The target was a C_GCAxxG_C_C family protein from Planctomycetota.

Target sequence: MKSKEAVSYYRGKENFNCAQAILKAYQEDFNITDQQILEYKKFGGGKAEGGVCGALFAAKKLIHNEDISNHVEQHFSKAAGAITCREVLSLKQLSCHKCVENIAESLDEYLKGKK

Starting nanobody, numbered sequentially along its chain: QVQLQESGGGLVQAGGSLTLSCAVSGLTFSTYHMGWFRQAPGKEREFVAAISSGLGNTYYTDSVKGRFTISRDNAKNTVFLQMNSLKPEDTAVYYCAAVRNVIRLRYLEEEDADYWGQGTQVTVSS

Predicted complex (target, then binder):
């Protein structure tokens, strides 16, 4: 359910980028402040460290376990073909909306505590 | 050598405030979640507050919500606990803890901590 919510925030009424959309959708789950969401505007469009996709970048900041964080990255990379915005857009294996959806589904799984 | 050193404890009247600090050395501070626990006389050590390494999101036990604020300064390798509206029930030894990996940070147990400070006494008089 939150995966559809995250996608709706991406370029929705508040014009959130991929990272902000993830933070907004999971705001209550991780006790995220409105200030923190605002601060992530600067990470859109491949501006995050290493050019990493904004949705993936946000998820890695939220996940408290390094092994799970790496697994989410690998899962994203398998679906998108890469982890940077530039490469993902070039390969066109996932649209930006689908990148947000992919990451949000991984976060839903993380929060449910499923195997 | 990893060292966690708490400071800022002391005696304060009910309704007062204290700021605890925990200076951390010997680890890559920015990659550790940080937490505060406390132990009142005759009781088990209990979770008080936590702050994540990534986004810096914070979690609190119910009895301190709205009164205590955890924060961190990665440039100074220091975690803080601002304690306001102190009550006699807050009297305890407060321990700083460093946590590398948990599944989720909402609630910490003693066994989650990789490193502990020696503690600082907070005494709240009525």
């Amino acid at each position: 359910m939150k995966s559809k919510e995250a996608v709706s925030y991406y370029r929705g009424k508040e014009n959130f980028n991929c990272a902000q959309a993830i933070l907004k959708a999971y705001q209550e789950d991780f006790n995220i402040t409105d200030q923190q969401i605002l601060e992530y505007k600067k990470f859109g469009g491949g501006k995050a460290e290493g050019g990493v996709c904004g949705a993936l970048f946000a998820a890695k900041k939220l996940i408290h376990n390094e092994d799970i964080s790496n697994h989410v990255e690998q899962h994203f990379s398998k679906a998108a073909g890469a982890i940077t915005c530039r490469e993902v857009l070039s390969l066109k294996q996932l649209s930006c909306h689908k990148c947000v959806e992919n990451i949000a589904e991984s976060l839903d799984e993380y929060l449910k505590g499923k195997k | 050598q990893v060292q966690l050193q708490e400071s800022g404890g002391g005696l304060v009247q009910a309704g007062g405030s204290l700021t605890l600090s925990c200076a951390v050395s010997g680890l890559t501070f920015s990659t550790y979640h940080m937490g505060w626990f406390r132990q009142a006389p005759g009781k088990e050590r209990e979770f008080v507050a936590a702050i994540s390494s990534g986004l810096g999101n914070t979690y609190y036990t119910d009895s301190v919500k709205g009164r205590f604020t955890i924060s961190r300064d990665n440039a100074k390798n220091t975690v803080f606990l601002q304690m306001n509206s102190l009550k006699p029930e807050d009297t305890a030894v407060y321990y700083c803890a460093a946590v590398r990996n948990v599944i989720r940070l909402r609630y910490l147990e003693e066994e989650d901590a990789d490193y502990w400070g020696q503690g600082t006494q907070v005494t709240v008089s009525s």

All structures and outcomes described here were computational predictions, and none was measured in a laboratory.

## Step 1: Position 104

Arg104→Phe, in the binder's CDR3, produced a large predicted loss against the starting design. The arginine had lain against the target's helical residues Tyr110 and Leu111 and hydrogen-bonded to the Leu111 backbone. The variant could not be placed reliably on the target. A rigid aromatic ring may have fitted poorly where a flexible chain had rested.

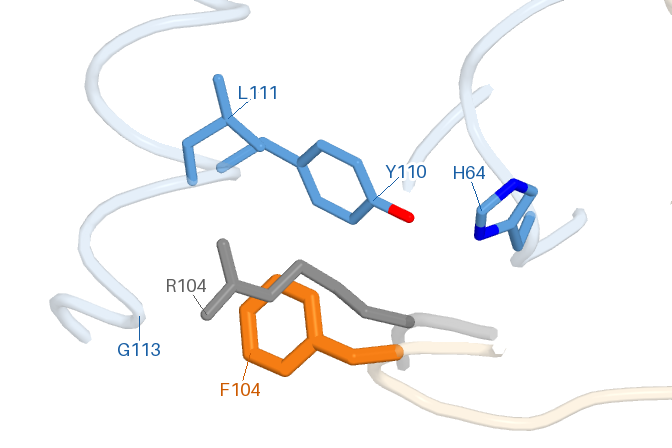
Arg104→Phe overlaid on the earlier pose, with the old side chain in gray, the new one in orange and target residues, including Tyr110 and Leu111, in blue. Dashes in these pictures mark polar contacts in a single prediction; the description keeps to bonds found in a majority of the models.

## Step 2: Position 59

A large predicted loss followed Tyr59→Ile in CDR2. The tyrosine had donated a hydrogen bond to the backbone of target Phe30 while resting against Asn31 and His64. Isoleucine offers neither the hydroxyl nor the flat ring, which could explain why no dependable binding pose emerged.

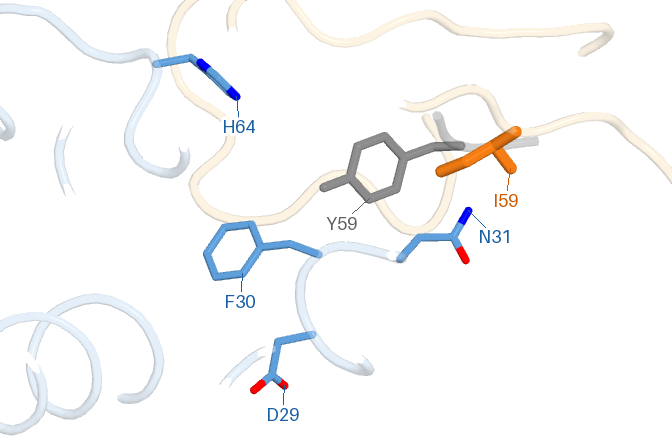
Tyr59→Ile with target Asp29, Phe30, Asn31 and His64.

## Step 3: Positions 52 and 104

Ser52→Val/Arg104→Ile gave a large predicted loss and left the binding geometry uncertain. Ser52, in CDR2, had only grazed target His64, whereas Arg104 had engaged Tyr110 and Leu111. Both replacements branch close to the backbone and might have crowded their surroundings, but their effects could not be separated.

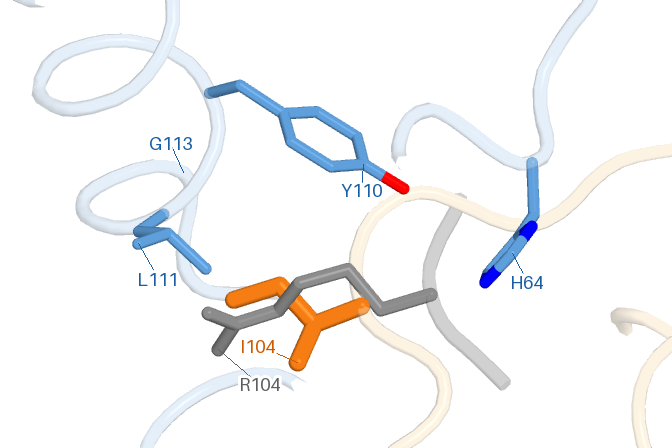
Arg104→Ile with target His64, Tyr110, Leu111 and Gly113.

## Step 4: Position 101

The CDR3 mutation Asn101→Gly led to a large predicted loss. The asparagine had hydrogen-bonded to the backbone of target Glu66. Glycine has no side chain to make that bond and may also have loosened the loop; the complex no longer had a convincing pose.

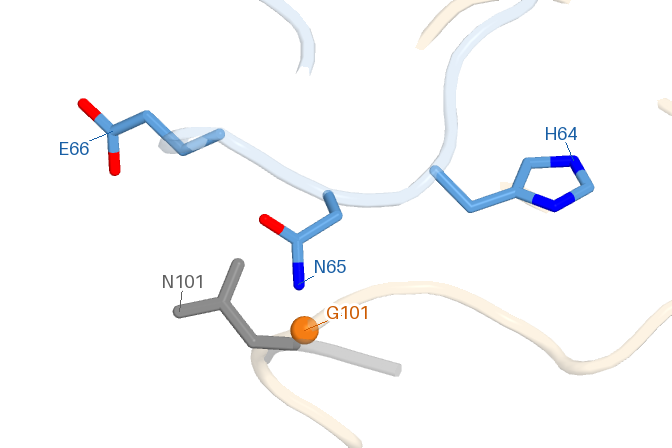
Asn101→Gly overlaid on the earlier pose, with target His64, Asn65 and Glu66.

## Step 5: Positions 52 and 55

For Ser52→His/Leu55→Val, the result was a large predicted loss, with no trustworthy placement. Leu55, in CDR2, had nestled among target Ile32, Gln36 and Tyr40, its backbone hydrogen-bonding to Gln36 and Lys61. Valine shortened this side chain while histidine added bulk near target His64, and either change could have been responsible.

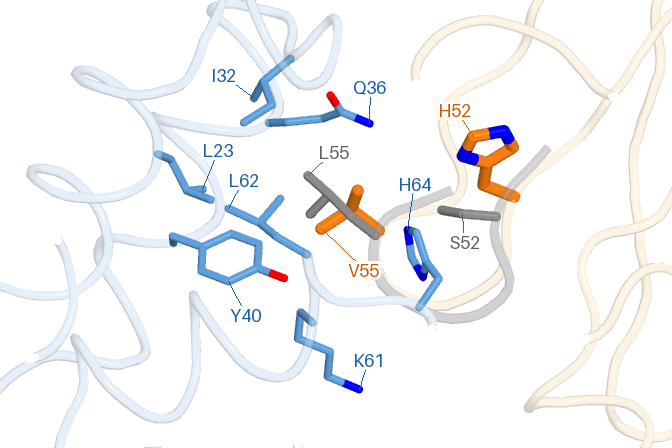
Ser52→His/Leu55→Val with target residues including Ile32, Gln36, Tyr40 and His64.

## Step 6: Position 104

Arg104→Leu brought a predicted gain and became the best design so far. Leucine gave up the hydrogen bond to the target's Leu111 backbone but stayed in contact with Tyr110 and Leu111. Elsewhere, binder Asn57 acquired a hydrogen bond to target Gln36, and binder Asn101 settled against Asn65.

The largely nonpolar patch therefore seemed not to need a charged partner. Shape probably mattered too, since phenylalanine, although also hydrophobic, had not been tolerated.

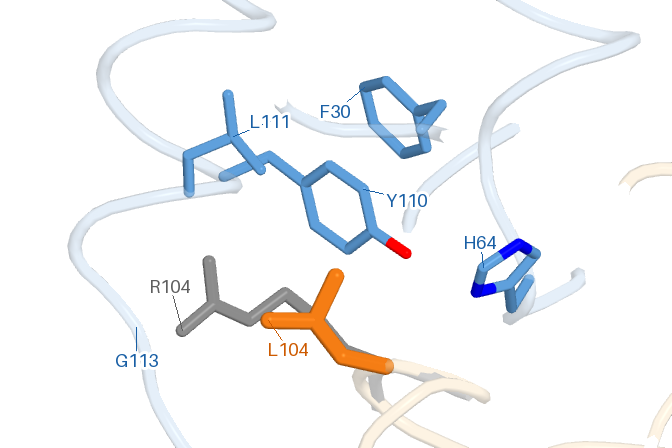
Arg104→Leu with target residues including Tyr110, Leu111 and Gly113.

## Step 7: Position 103

Relative to the Leu104 design, Ile103→Pro in CDR3 caused a large predicted loss. Ile103 had touched target Lys114 and used its own backbone to hydrogen-bond to Tyr110. Proline removes the backbone NH and restricts the chain's conformation, either of which might account for the lack of a reliable pose.

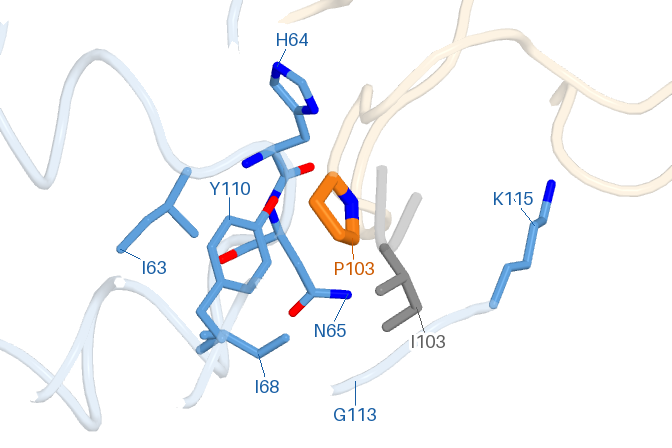
Ile103→Pro overlaid on the earlier pose, with target residues including Ile68, Tyr110 and Gly113.

## Step 8: Positions 55 and 108

Leu55→Ile/Leu108→Val left the prediction essentially unchanged, and the pair was not carried forward. Like leucine, Ile55 contacted target Tyr40 and Leu62 and made a backbone hydrogen bond to Gln36. It traded packing with Ile32 for Leu23 and Gln36 and added a backbone bond to Lys61, while binder Asn57 lost its bond to Gln36.

The site appeared to accommodate either isomer. Position 108, in CDR3, had no consistent target contact before or after.

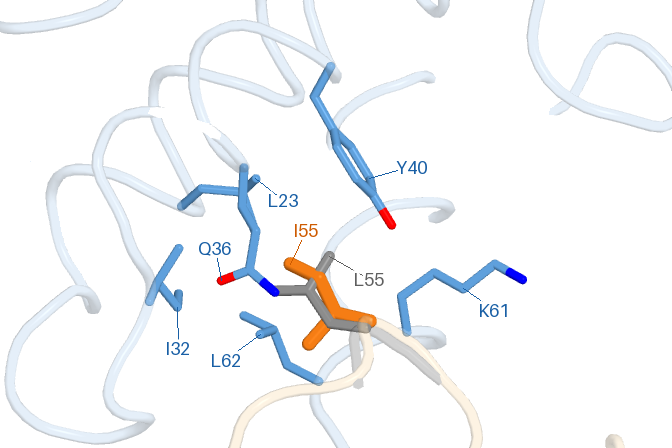
Leu55→Ile with target residues including Leu23, Ile32, Tyr40 and Leu62.

## Step 9: Position 57

With Asn57→Phe in CDR2 came a large predicted loss, and the binder's position became indeterminate. The asparagine had hydrogen-bonded to target Gln36 and to the backbones of Phe30 and Asn31. Phenylalanine's side chain can make none of those bonds, and its ring may have been too bulky for the space.

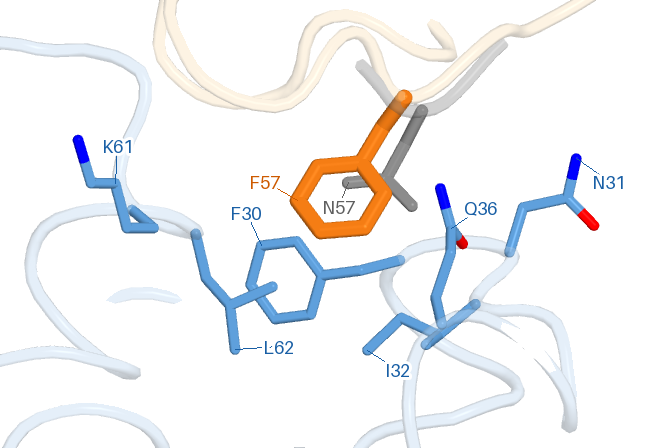
Asn57→Phe with target residues including Phe30, Asn31 and Gln36.

## Step 10: Position 55

Leu55→Val alone resulted in a large predicted loss, without a credible pose. Leucine had reached target Ile32, Tyr40 and Leu62. Because the similarly branched isoleucine had been tolerated in step 8, the likelier problem was that valine, one carbon smaller, underfilled this hydrophobic site. This mutation could have sufficed to explain step 5.

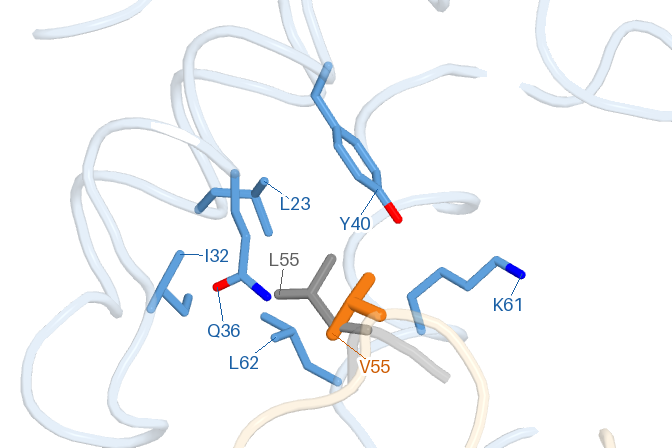
Leu55→Val overlaid on the earlier pose, with target residues including Ile32, Tyr40 and Leu62.

## Step 11: Position 108

On its own, Leu108→Val yielded no appreciable predicted change and was not retained. Neither side chain had a persistent contact with the target, so shortening it presumably removed little from the interface.

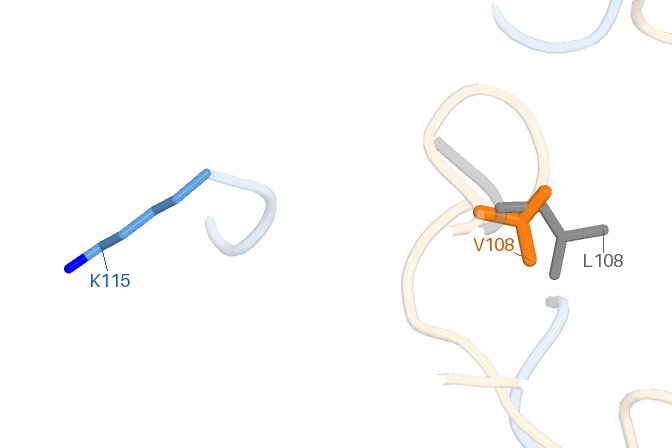
Leu108→Val with target Lys115.

## Step 12: Position 59

Tyr59→Leu incurred a large predicted loss. In the best design so far, the tyrosine lay against target Phe30, Asn31 and His64 and still bonded to the Phe30 backbone. As with isoleucine, no well-defined complex was obtained, suggesting that aliphatic bulk could not replace the ring and hydroxyl.

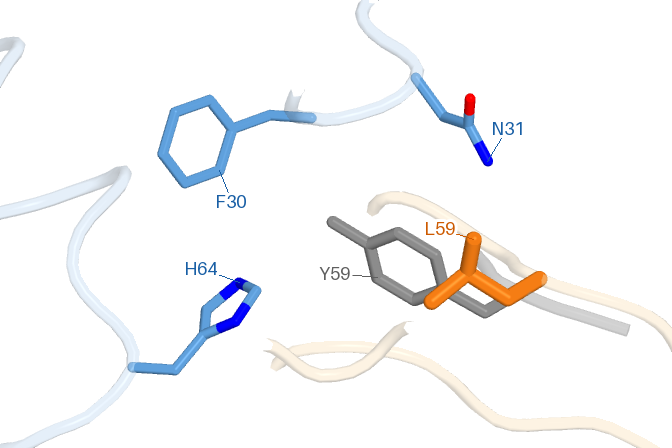
Tyr59→Leu with target Phe30, Asn31 and His64.

## Step 13: Position 101

The outcome of Asn101→Thr was a large predicted loss. Asparagine had packed against target Asn65 and bonded to the Glu66 backbone, whereas threonine only brushed Asn65. Binder Val102 also lost its backbone-to-backbone bond with target His64, although binder Arg106 gained a bond to Asn31. Together with the glycine result, this implied that the position needed the reach and geometry of asparagine's amide.

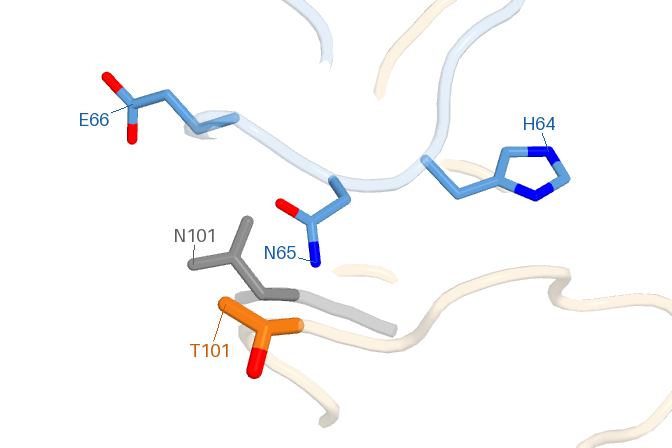
Asn101→Thr with target His64, Asn65 and Glu66.

## Step 14: Position 103

A predicted gain accompanied Ile103→Gln, which joined Leu104 in the best design so far. Glutamine preserved the backbone hydrogen bond to target Tyr110 and the contact with Lys114. It added a side-chain bond to the Tyr110 backbone and packing against Tyr110 and Gly113, while binder Arg106 bonded to target Asn31.

Near the end of a helix, backbone carbonyls often lack partners. A long, flexible amide may have suited this site by supplying one.

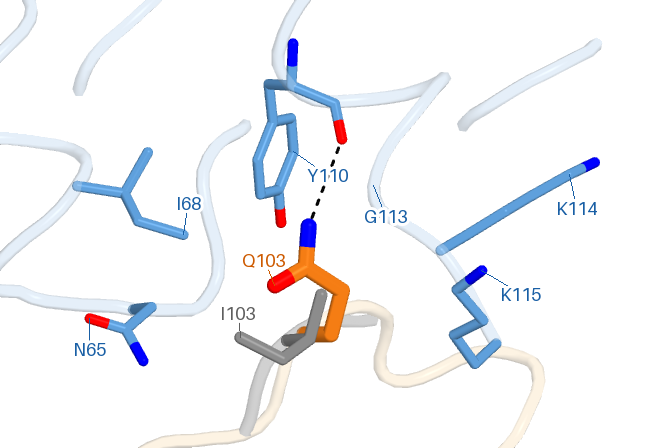
Ile103→Gln with target residues including Tyr110, Gly113 and Lys114.

## Step 15: Positions 52 and 107

Against this updated design, Ser52→Tyr/Tyr107→Gln showed a large predicted loss. Tyr52 packed against target His64, which serine had scarcely reached, while Gln107 in CDR3 lost the tyrosine's marginal contact with Lys114. Binder Leu55 shifted from target Lys61 and Leu62 toward Ile32 and Gln36, and binder Asn57 switched its backbone partner from Asn31 to Phe30. These contacts did not clearly explain the size of the loss or identify the mutation responsible.

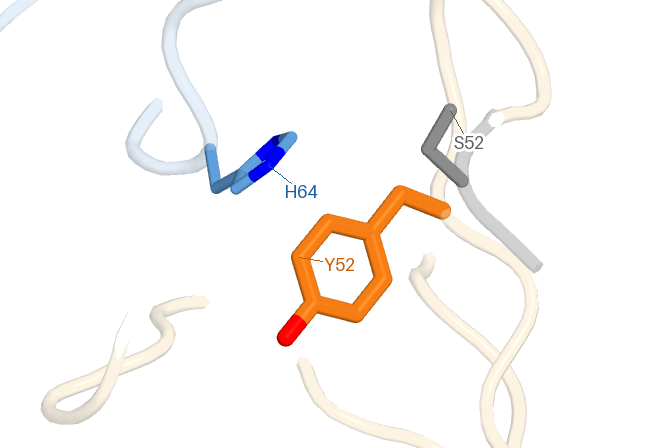
Ser52→Tyr with target His64.

## Step 16: Position 104

The reversion Leu104→Arg registered a predicted loss. Arginine recovered its hydrogen bond to the target's Leu111 backbone and kept packing with Tyr110 and Leu111, but lacked leucine's contact with Lys114. In CDR2, Asn57 exchanged its bonds to target Asn31 and Gln36 for one to the Phe30 backbone, and Leu55 gained contact with Ile32.

Leucine was thus preferred in both sequence backgrounds, perhaps partly because it placed no positive charge near Lys114.

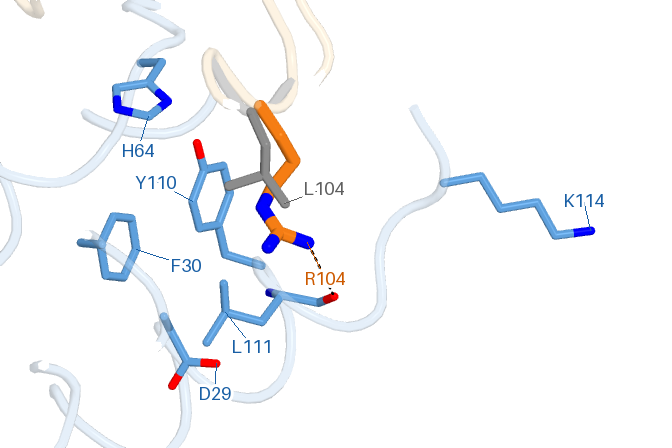
Leu104→Arg with target residues including Tyr110, Leu111 and Lys114.

## Step 17: Position 59

Tyr59→Arg ended in a large predicted loss, with the docking arrangement unresolved. Arginine can donate hydrogen bonds, but it apparently could not reproduce tyrosine's fit against target Phe30, Asn31 and His64. With the two aliphatic substitutions, this pointed to a need for the ring, its hydroxyl or both.

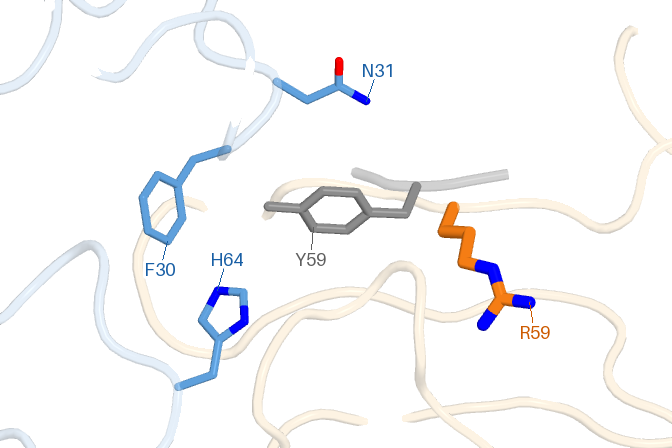
Tyr59→Arg with target Phe30, Asn31 and His64.

## Step 18: Positions 57 and 100

Asn57→Thr/Arg100→Lys delivered a predicted gain, and both mutations were kept. Thr57 packed against target Phe30 in place of asparagine's hydrogen bonds to Gln36 and the Asn31 backbone. Lys100, in CDR3, maintained arginine's salt bridge with target Glu66, and binder Leu55 moved from Lys61 and Leu62 toward Ile32 and Gln36.

Neither mutation was tested alone, so neither could be credited. Asparagine's bonds were evidently dispensable here, which made size the more plausible explanation for the phenylalanine result in step 9.

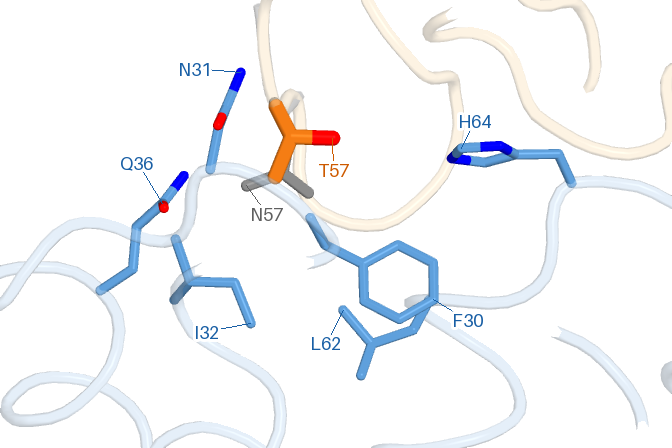
Asn57→Thr with target residues including Phe30, Asn31 and Gln36.

## What the predictions favored

The best design overall carried Asn57→Thr/Arg100→Lys/Ile103→Gln/Arg104→Leu. It represented a large predicted gain over the start, and its interface was modelled with confidence.

Final sequence: QVQLQESGGGLVQAGGSLTLSCAVSGLTFSTYHMGWFRQAPGKEREFVAAISSGLGTTYYTDSVKGRFTISRDNAKNTVFLQMNSLKPEDTAVYYCAAVKNVQLLRYLEEEDADYWGQGTQVTVSS

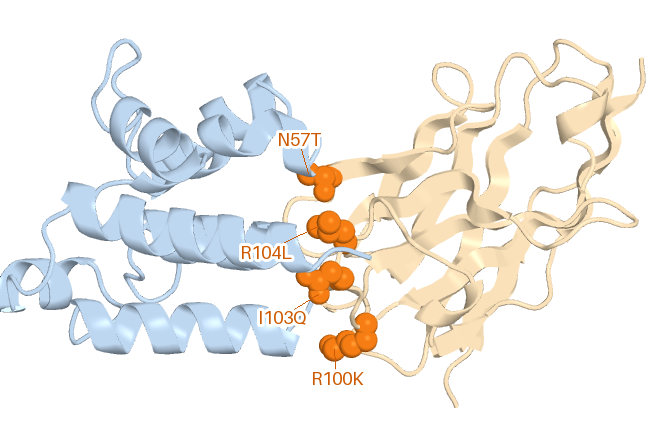
The final complex, with the target in pale blue, the binder in pale orange and side chains differing from the start as orange spheres.

In CDR2, the predictions favored leucine or isoleucine at 55, against the target surface around Gln36 and Tyr40, and a compact residue at 57 beside Phe30. Tyr59, bridging target Phe30, Asn31 and His64, accepted none of the replacements tried.

In CDR3, they favored asparagine at 101 for the target's Glu66 backbone, glutamine at 103 for the Tyr110 backbone, and leucine at 104 against Tyr110, Leu111 and Lys114. Either arginine or lysine at 100 paired with Glu66, although an uncharged residue was never tested. Binder His33, Val102 and Leu105 engaged target His64, and Arg106 bonded to Glu28, Asp29 and Asn31, but these positions were not varied.

The predictions argued against valine at 55, phenylalanine at 57 or 104, glycine or threonine at 101, and proline at 103. Enlarging Ser52 also warranted caution, since every variant that did so suffered a large predicted loss, though always alongside another mutation.